# Fitting a minibinder to ribosomal protein L24

An arginine on a loop of the target, 50S ribosomal protein L24 from Thermoplasmatales, meets the starting binder in two ways: a methionine rests against it and an aspartate pairs with its charge. The binder is a 63-residue miniprotein that contacts the site through two helices.

Target sequence: MYRKMEVSLSKDLRKKYGIRSFPVIKGDVVKVISGSKRGEGGKVAEVDHAAGLVVVEGITIAKADGKQKGFGIQPEKLQITHLDLSRGDRFDKIKSLAARKNIVVETPEPEPAETKQEEKAEPEETGEEPVAEEKAEVDEDDKQN

Starting binder: SLEAVYEFFMNIFDFLDYLIDYYLEELEKGRVNEKEGEAIVDILAMIRARIRNYMYDFFEYYQ

Folding the sequences together gives this model.
């Protein structure tokens, strides 16, 4: 049943990971691609597996009962724009799937230097981050283009 | 074979994802009527979901 809660990845993410869609979880960031909420997006607040719906932070309906309710969105109307990779088992699975396409996925490090641009000159020479994000090798031309 | 059927589904999804991305871009750039483009994306997304669910049921049954 959990497979039907797959949400398509954005074009950029499909190129980055080589993955077409993935089971959505709380914490992923999504964008609504169709329906009344098209163009809105946010972090997934809840995944209702029984109803097959996804609730997104900031997308709610106020009903006559006076309660604010999360607006349930069908997974097919969403697109993942950012994957939550904080769970190691999920990250490992994504890395494994990307490797089948010869795509190297780096650990999603919080920028240890959320350092402003003004400091980037010094960090380069320290060399303490030799495995920086260098996925240039996966930006080769797509034969379809 | 089951592998060939799987590849068939994957090709369908590649095509649907391409079309959805295409119309999303056309909507953004105003090169398509907004109501028509939205309806097309909605239809494509619905088709993709139904085929995906069918594929899962198909392989669950035959595995």
């Amino acid at each position: 049943m959990y497979r039907k809660m797959e949400v398509s990845l954005s074009k950029d993410l499909r190129k980055k990971y080589g993955i077409r869609s993935f089971p959505v979880i709380k914490g992923d960031v999504v964008k609504v691609i169709s329906g009344s909420k098209r163009g809105e997006g946010g972090k997934v607040a809840e995944v209702d597996h029984a109803a097959g719906l996804v609730v997104v932070e900031g997308i709610t309906i106020a009903k006559a009962d006076g309660k604010q309710k999360g607006f349930g969105i069908q997974p097919e109307k969403l697109q993942i724009t950012h994957l939550d990779l904080s769970r190691g088992d999920r990250f490992d699975k994504i890395k494994s799937l990307a490797a089948r396409k010869n795509i190297v996925v780096e650990t999603p490090e919080p920028e240890p230097a959320e350092t402003k641009q003004e400091e980037k000159a010094e960090p380069e020479e320290t060399g303490e981050e030799p495995v920086a994000e260098e996925k240039a090798e996966v930006d080769e031309d797509d034969k379809q283009n | 074979s089951l592998e060939a059927v799987y590849e068939f589904f994957m090709n369908i999804f590649d095509f649907l994802d391409y079309l959805i991305d295409y119309y999303l871009e056309e909507l953004e750039k105003g090169r398509v009527n907004e109501k028509e483009g939205e309806a097309i994306v909605d239809i494509l997304a619905m088709i993709r979901a139904r085929i995906r669910n069918y594929m899962y049921d198909f392989f669950e049954y035959y595995q």

That arginine is target R20. Binder helix 1 runs past it and also reaches target R14, Q79 and I33. Helix 2 stretches from target R38 and S34, past E76 and S8, to E6 and R3. All the structures and outcomes here are computed predictions, not laboratory measurements.

## Mutant 1: L27N

Binder L27, on helix 1, only grazes target R38. Introducing L27N leaves the predicted affinity about unchanged. The asparagine makes similarly faint contact, although binder E38 loses its salt bridge to that arginine. A hydrophobic side chain seems unnecessary here. The starting design remains the running best.

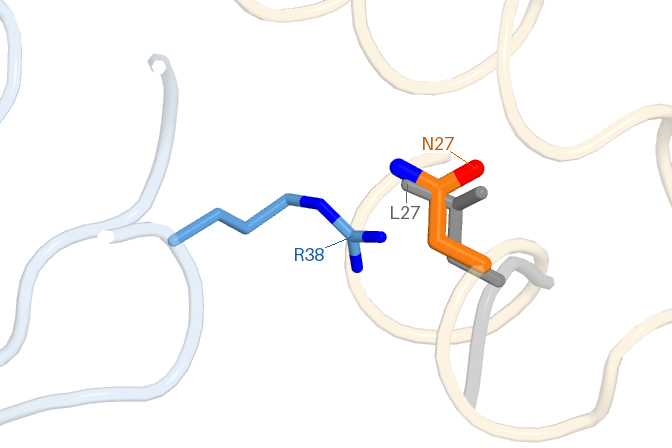
L27N beside target R38, with the old side chain in gray, the new one in orange and the target residue in blue. Dashes in these pictures mark polar contacts in a single prediction; some don't hold up in repeat predictions, and the text doesn't count them.

## Mutant 2: E38L

Binder E38, on helix 2, lies against target R38 and forms a salt bridge with it. With E38L, the design is likely a poorer binder than the running best. No reliable bound arrangement emerges, so the new contacts are unknown. Leucine cannot pair with the arginine's charge, which is a plausible cause.

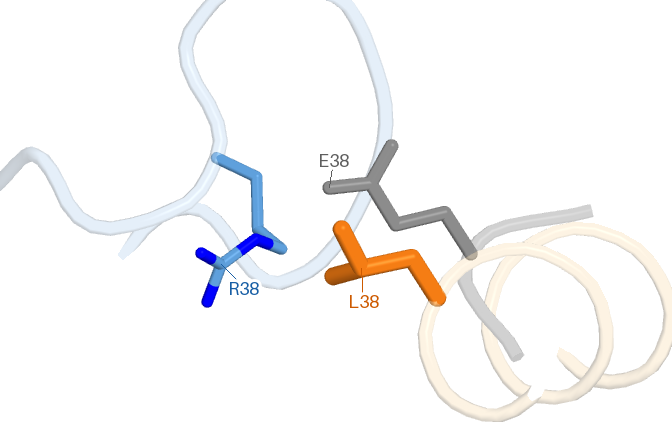
E38L, shown with target R38.

## Mutant 3: L27A

This edit trims binder L27, at the fringe of target R38, to alanine. From what the model says, L27A likely diminishes binding. The binder's placement is too uncertain for contacts to explain why. Since asparagine is tolerated, the position may need more side chain than a methyl group.

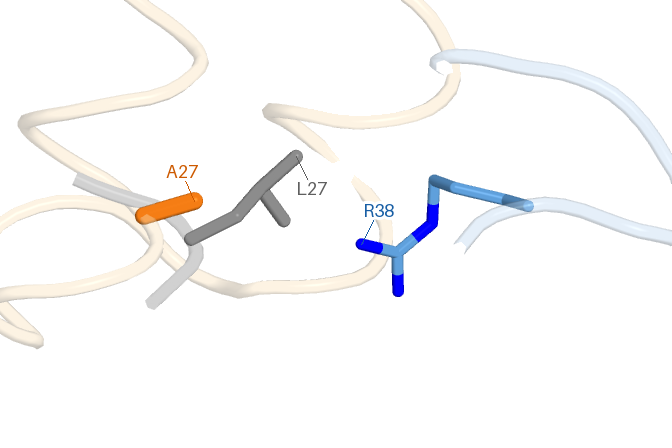
L27A near target R38.

## Mutant 4: M10E

Binder M10, on helix 1, rests against target R20. Introducing M10E increases the predicted affinity. The glutamate forms a salt bridge with R20, along with a hydrogen bond involving the backbone. Matching the arginine's charge probably does more than laying a neutral chain beside it. M10E is carried forward.

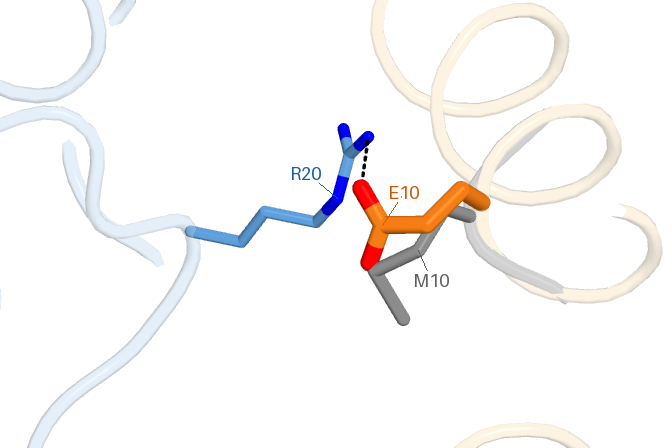
M10E and target R20, with the old binder laid onto the new pose.

## Mutant 5: D17L

Binder D17, on helix 1, sits against target R14 and forms salt bridges to both R14 and R20. D17L likely makes a poorer binder than the running best. Leucine still touches both arginines, but the binder shifts and its R48 loses a hydrogen bond to target S8. Contact alone apparently cannot replace the negative charge.

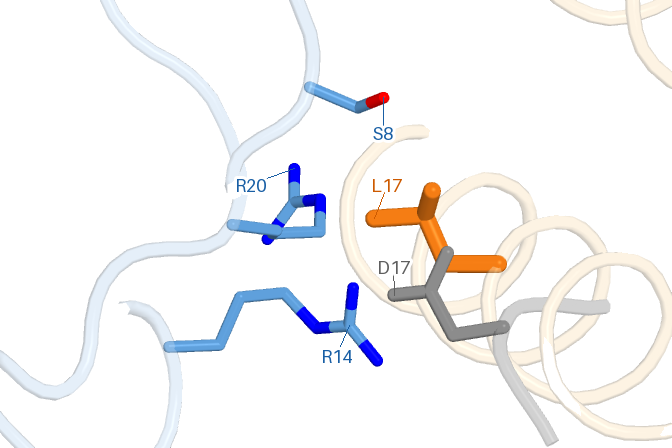
D17L with target S8, R14 and R20.

## Mutant 6: F13I

The ring of binder F13, on helix 1, leans on target R20. The model suggests that F13I weakens binding. Isoleucine finds no lasting contact, and among several rearrangements, the salt bridge from binder E10 to target R20 disappears. The flat ring may help hold that arginine where nearby acids can reach it.

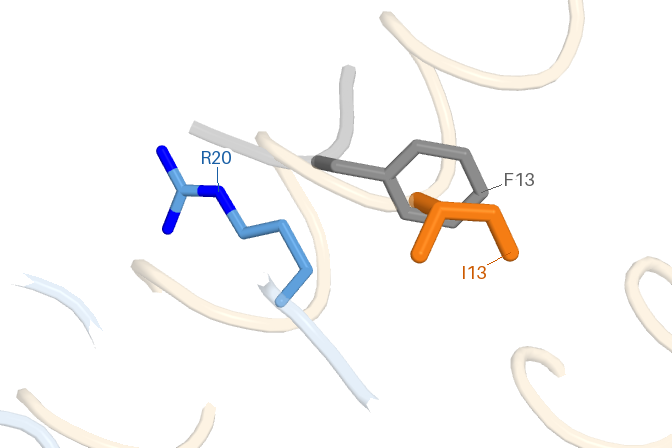
F13I beside target R20.

## Mutant 7: R52A

Binder R52, on helix 2, hydrogen-bonds to target S8 and lies against S21. Introducing R52A lowers the modelled affinity. Alanine keeps no consistent hold on the target, and the binder changes position. The long arginine probably helps anchor this helix to the target's strands.

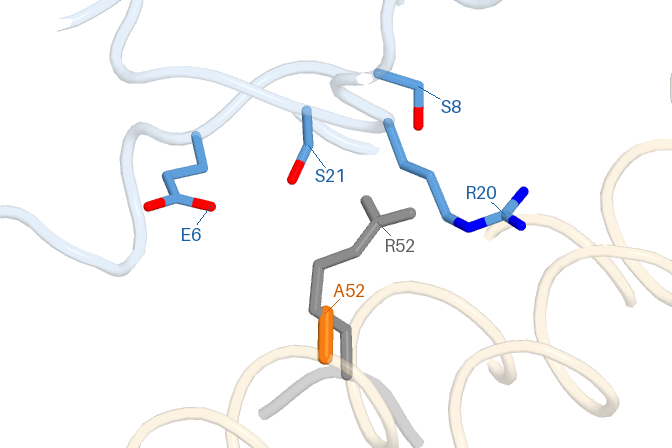
R52A with target E6, S8, R20 and S21.

## Mutant 8: Q63D

Q63 is the binder's last residue, lying outside the helices with no persistent target contact. With Q63D, binding is likely on par with the running best. The aspartate finds no regular partner either, suggesting that extra negative charge does little unless it is well placed. The edit is not kept.

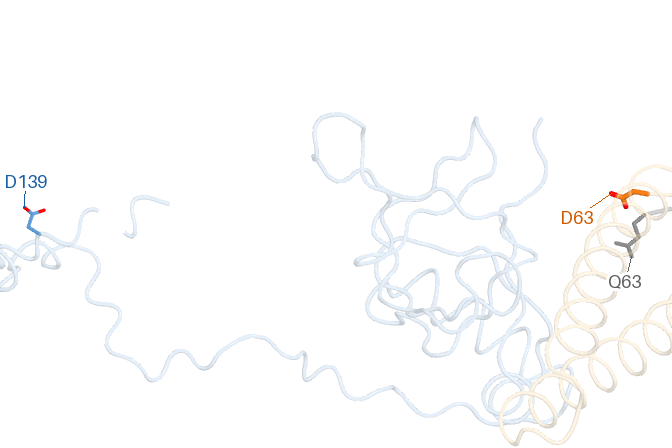
Q63D, shown with target D139.

## Mutant 9: I51T

Binder I51 sits on helix 2 and has no stable contact with the target. From what the model says, I51T likely enhances binding. Threonine does not engage the target either, but farther along the helix, binder Y56 now rests on target R3 and binder E60 forms a salt bridge with it. A subtle change in how the helix sits could be responsible, though the contacts do not show how. I51T joins M10E in the running best.

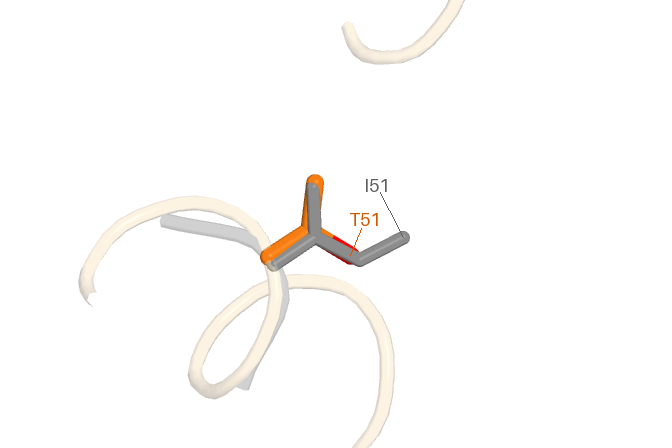
I51T, with no target residue close enough to be drawn.

## Mutant 10: F13Y

This edit adds a hydroxyl to binder F13, the ring against target R20. Introducing F13Y decreases the predicted affinity. Tyrosine keeps that contact and adds a hydrogen bond to target S8. However, binder D17 loses its salt bridge to target R20, binder R52 loses its hydrogen bond to target S21, and binder R48 ends up near the like-charged target R14. Accommodating the hydroxyl seems to cost more than its new bond returns.

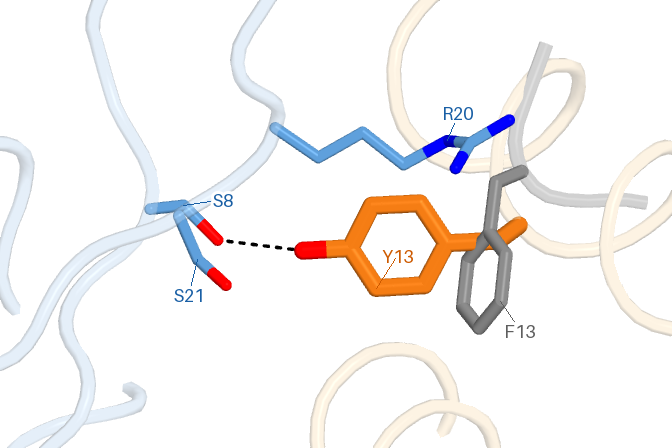
F13Y with target S8, R20 and S21.

## Mutant 11: R48K

Binder R48, on helix 2, hydrogen-bonds to target S8. The R48K mutant is likely a weaker binder than the running best. Lysine keeps the bond but sits close to target R14, and binder R52 loses its own bond to S8. New salt bridges elsewhere apparently do not compensate. Lysine's more concentrated positive charge may be harder to tolerate beside a target arginine.

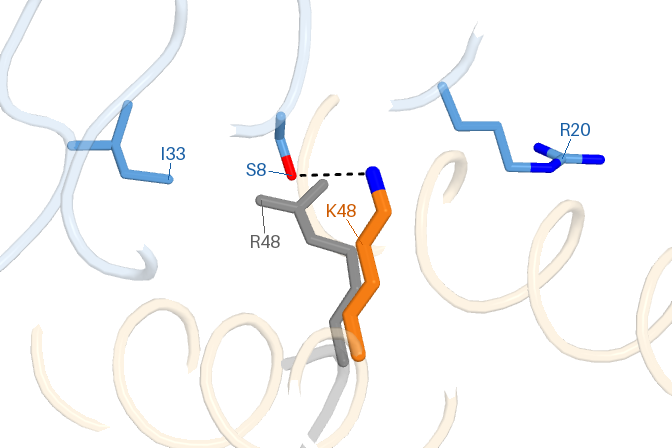
R48K with target S8, R20 and I33.

## Mutant 12: F13L

Here leucine replaces the binder's F13 ring alongside target R20. The prediction is that F13L diminishes binding. Leucine still touches R20, but binder R48 moves near target R14, and binder D42 no longer sits snugly against target S34. Taken with isoleucine and tyrosine, this suggests that the position suits a flat aromatic ring with no polar tip.

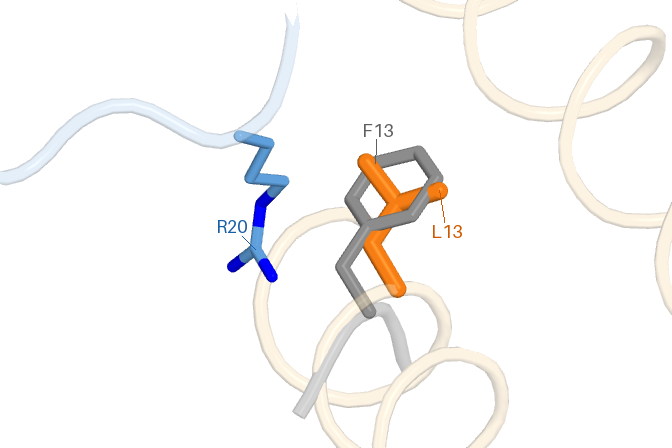
F13L next to target R20.

## Mutant 13: I20F

Binder I20, on helix 1, just brushes target I33. Introducing I20F reduces the computed affinity. Phenylalanine makes fuller contact with I33, but binder L24 loses its own, and binder R48 approaches target R14. Despite gains near target R38 and K77, the larger ring appears mainly to displace a neighbor that already covers this hydrophobic spot.

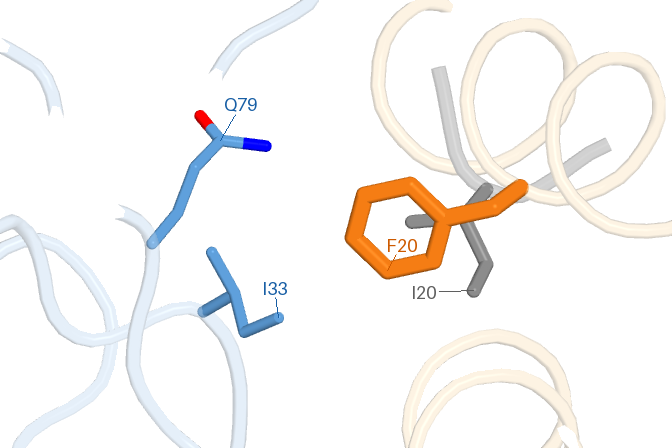
I20F with target I33 and Q79.

## Mutant 14: D21Y

Binder D21, on helix 1, lies against target K11 and forms a salt bridge with R14. D21Y likely gives a far poorer binder than the running best. Tyrosine touches target S10 and K11 and hydrogen-bonds to the backbone of L9, but the salt bridge is gone. Beside a lysine and an arginine, a small acid is probably worth much more than these neutral contacts.

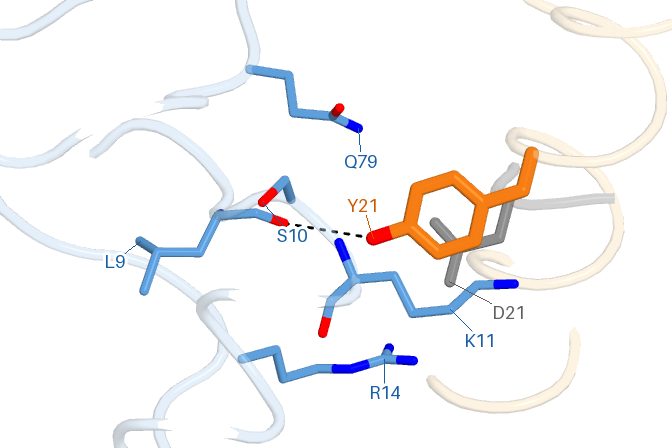
D21Y with target L9, S10, K11, R14 and Q79.

## Mutant 15: R52Y

In the running best, binder R52 hydrogen-bonds to target S8 and S21. From what the model says, R52Y likely diminishes binding sharply. The tyrosine engages target E6 instead, while binder Y56 loses its hold on E6 and binder R48 loses its bond to S8. As with alanine, giving up the serine contacts is a likely cause, perhaps compounded by competition between the two tyrosines.

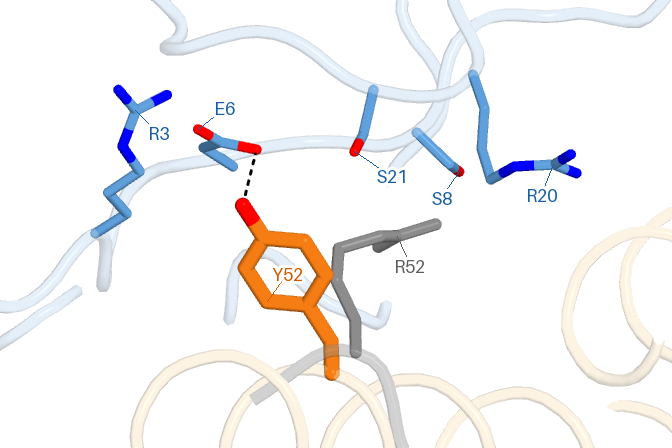
R52Y with target R3, E6, S8, R20 and S21.

## Mutant 16: E38D

This edit shortens binder E38, a salt-bridge partner of target R38, by one methylene. Introducing E38D raises the predicted affinity. Aspartate keeps the salt bridge and adds a hydrogen bond to the backbone of target G35. Binder L27 also settles against target R38, and binder D42 pairs with target K77. The shorter acid may allow a closer fit to this loop while preserving the charge that leucine lacks. E38D is carried forward.

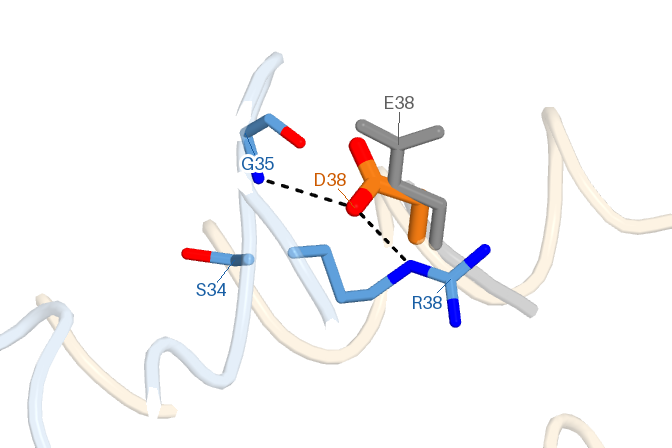
E38D with target S34, G35 and R38.

## Mutant 17: D17W

Binder D17 now rests on target R14 and forms a salt bridge with R20. With D17W, the design is likely a much weaker binder than the running best. Tryptophan lies against target R20 and S21 and hydrogen-bonds to S8, while binder R52 loses its bonds to both serines. The size of the drop plausibly reflects both the missing charge and the ring's intrusion on R52's partners.

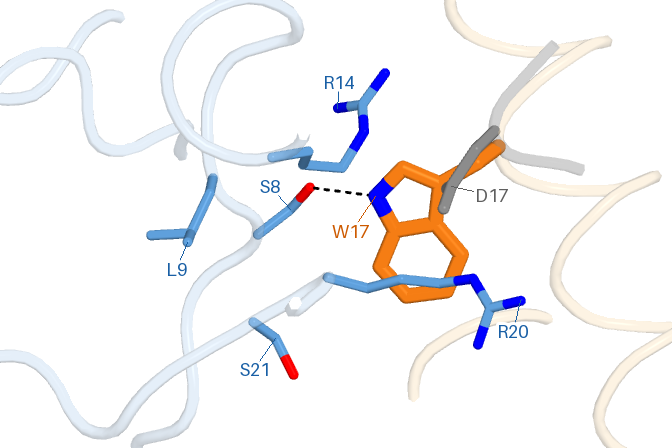
D17W with target S8, L9, R14, R20 and S21.

## Mutant 18: D17Q

Glutamine puts a neutral amide in place of binder D17, between target R14 and R20. The model indicates that D17Q likely weakens binding. Contact with R14 survives, but the salt bridge to R20 does not, and binder R48 and R52 both let go of target S8. Hydrophobic, aromatic and polar replacements all fall short, which points to the acid itself as the useful feature.

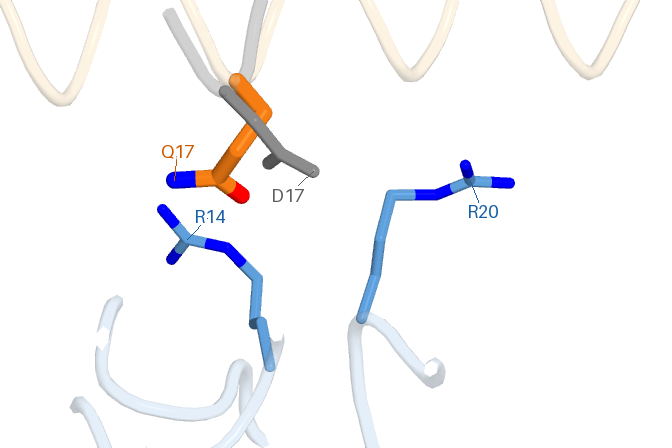
D17Q with target R14 and R20.

## What this target wants from a binder

The best design overall carries M10E, E38D and I51T. It is predicted to bind far better than the start, with a confidently modelled interface.

Final binder: SLEAVYEFFENIFDFLDYLIDYYLEELEKGRVNEKEGDAIVDILAMIRARTRNYMYDFFEYYQ

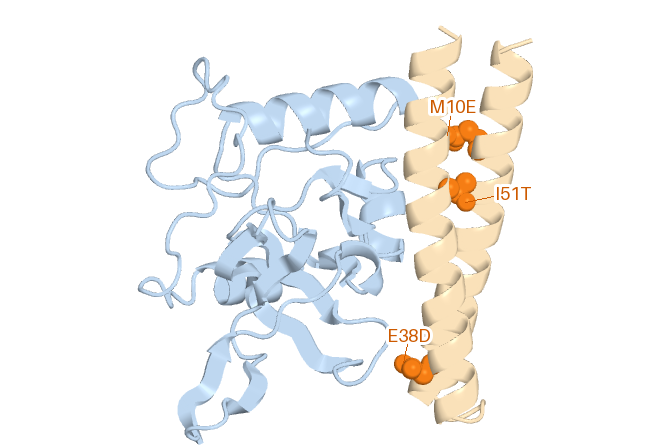
The whole final complex, with the target in pale blue, the binder in pale orange and the side chains that differ from the start as orange spheres.

The predictions favor acids placed directly against the target's basic residues. On helix 1, binder E10, D14 and D17 gather around target R20, and binder D21 pairs with target R14. On helix 2, binder E34 and D38 meet target R38, while D42 and E60 reach target K77 and R3, respectively. Length matters too: aspartate is preferred to glutamate at binder position 38.

Between those charges, the predictions favor phenylalanine at binder position 13 against target R20, and arginines at 48 and 52 to hydrogen-bond with the target's strand serines. Binder L24 and V41 cover target I33, and binder Y56 spans target R3 and E6, although these three positions are not varied. Threonine is preferred to isoleucine at 51, apparently through an indirect effect.

The changes to avoid in the binder, on these predictions, are neutral residues at 17, 21 or 38, large rings at 17, 20, 21 or 52, and alanine at 27 or 52. A new contact tends not to pay when it costs a salt bridge or takes a neighbor's partner.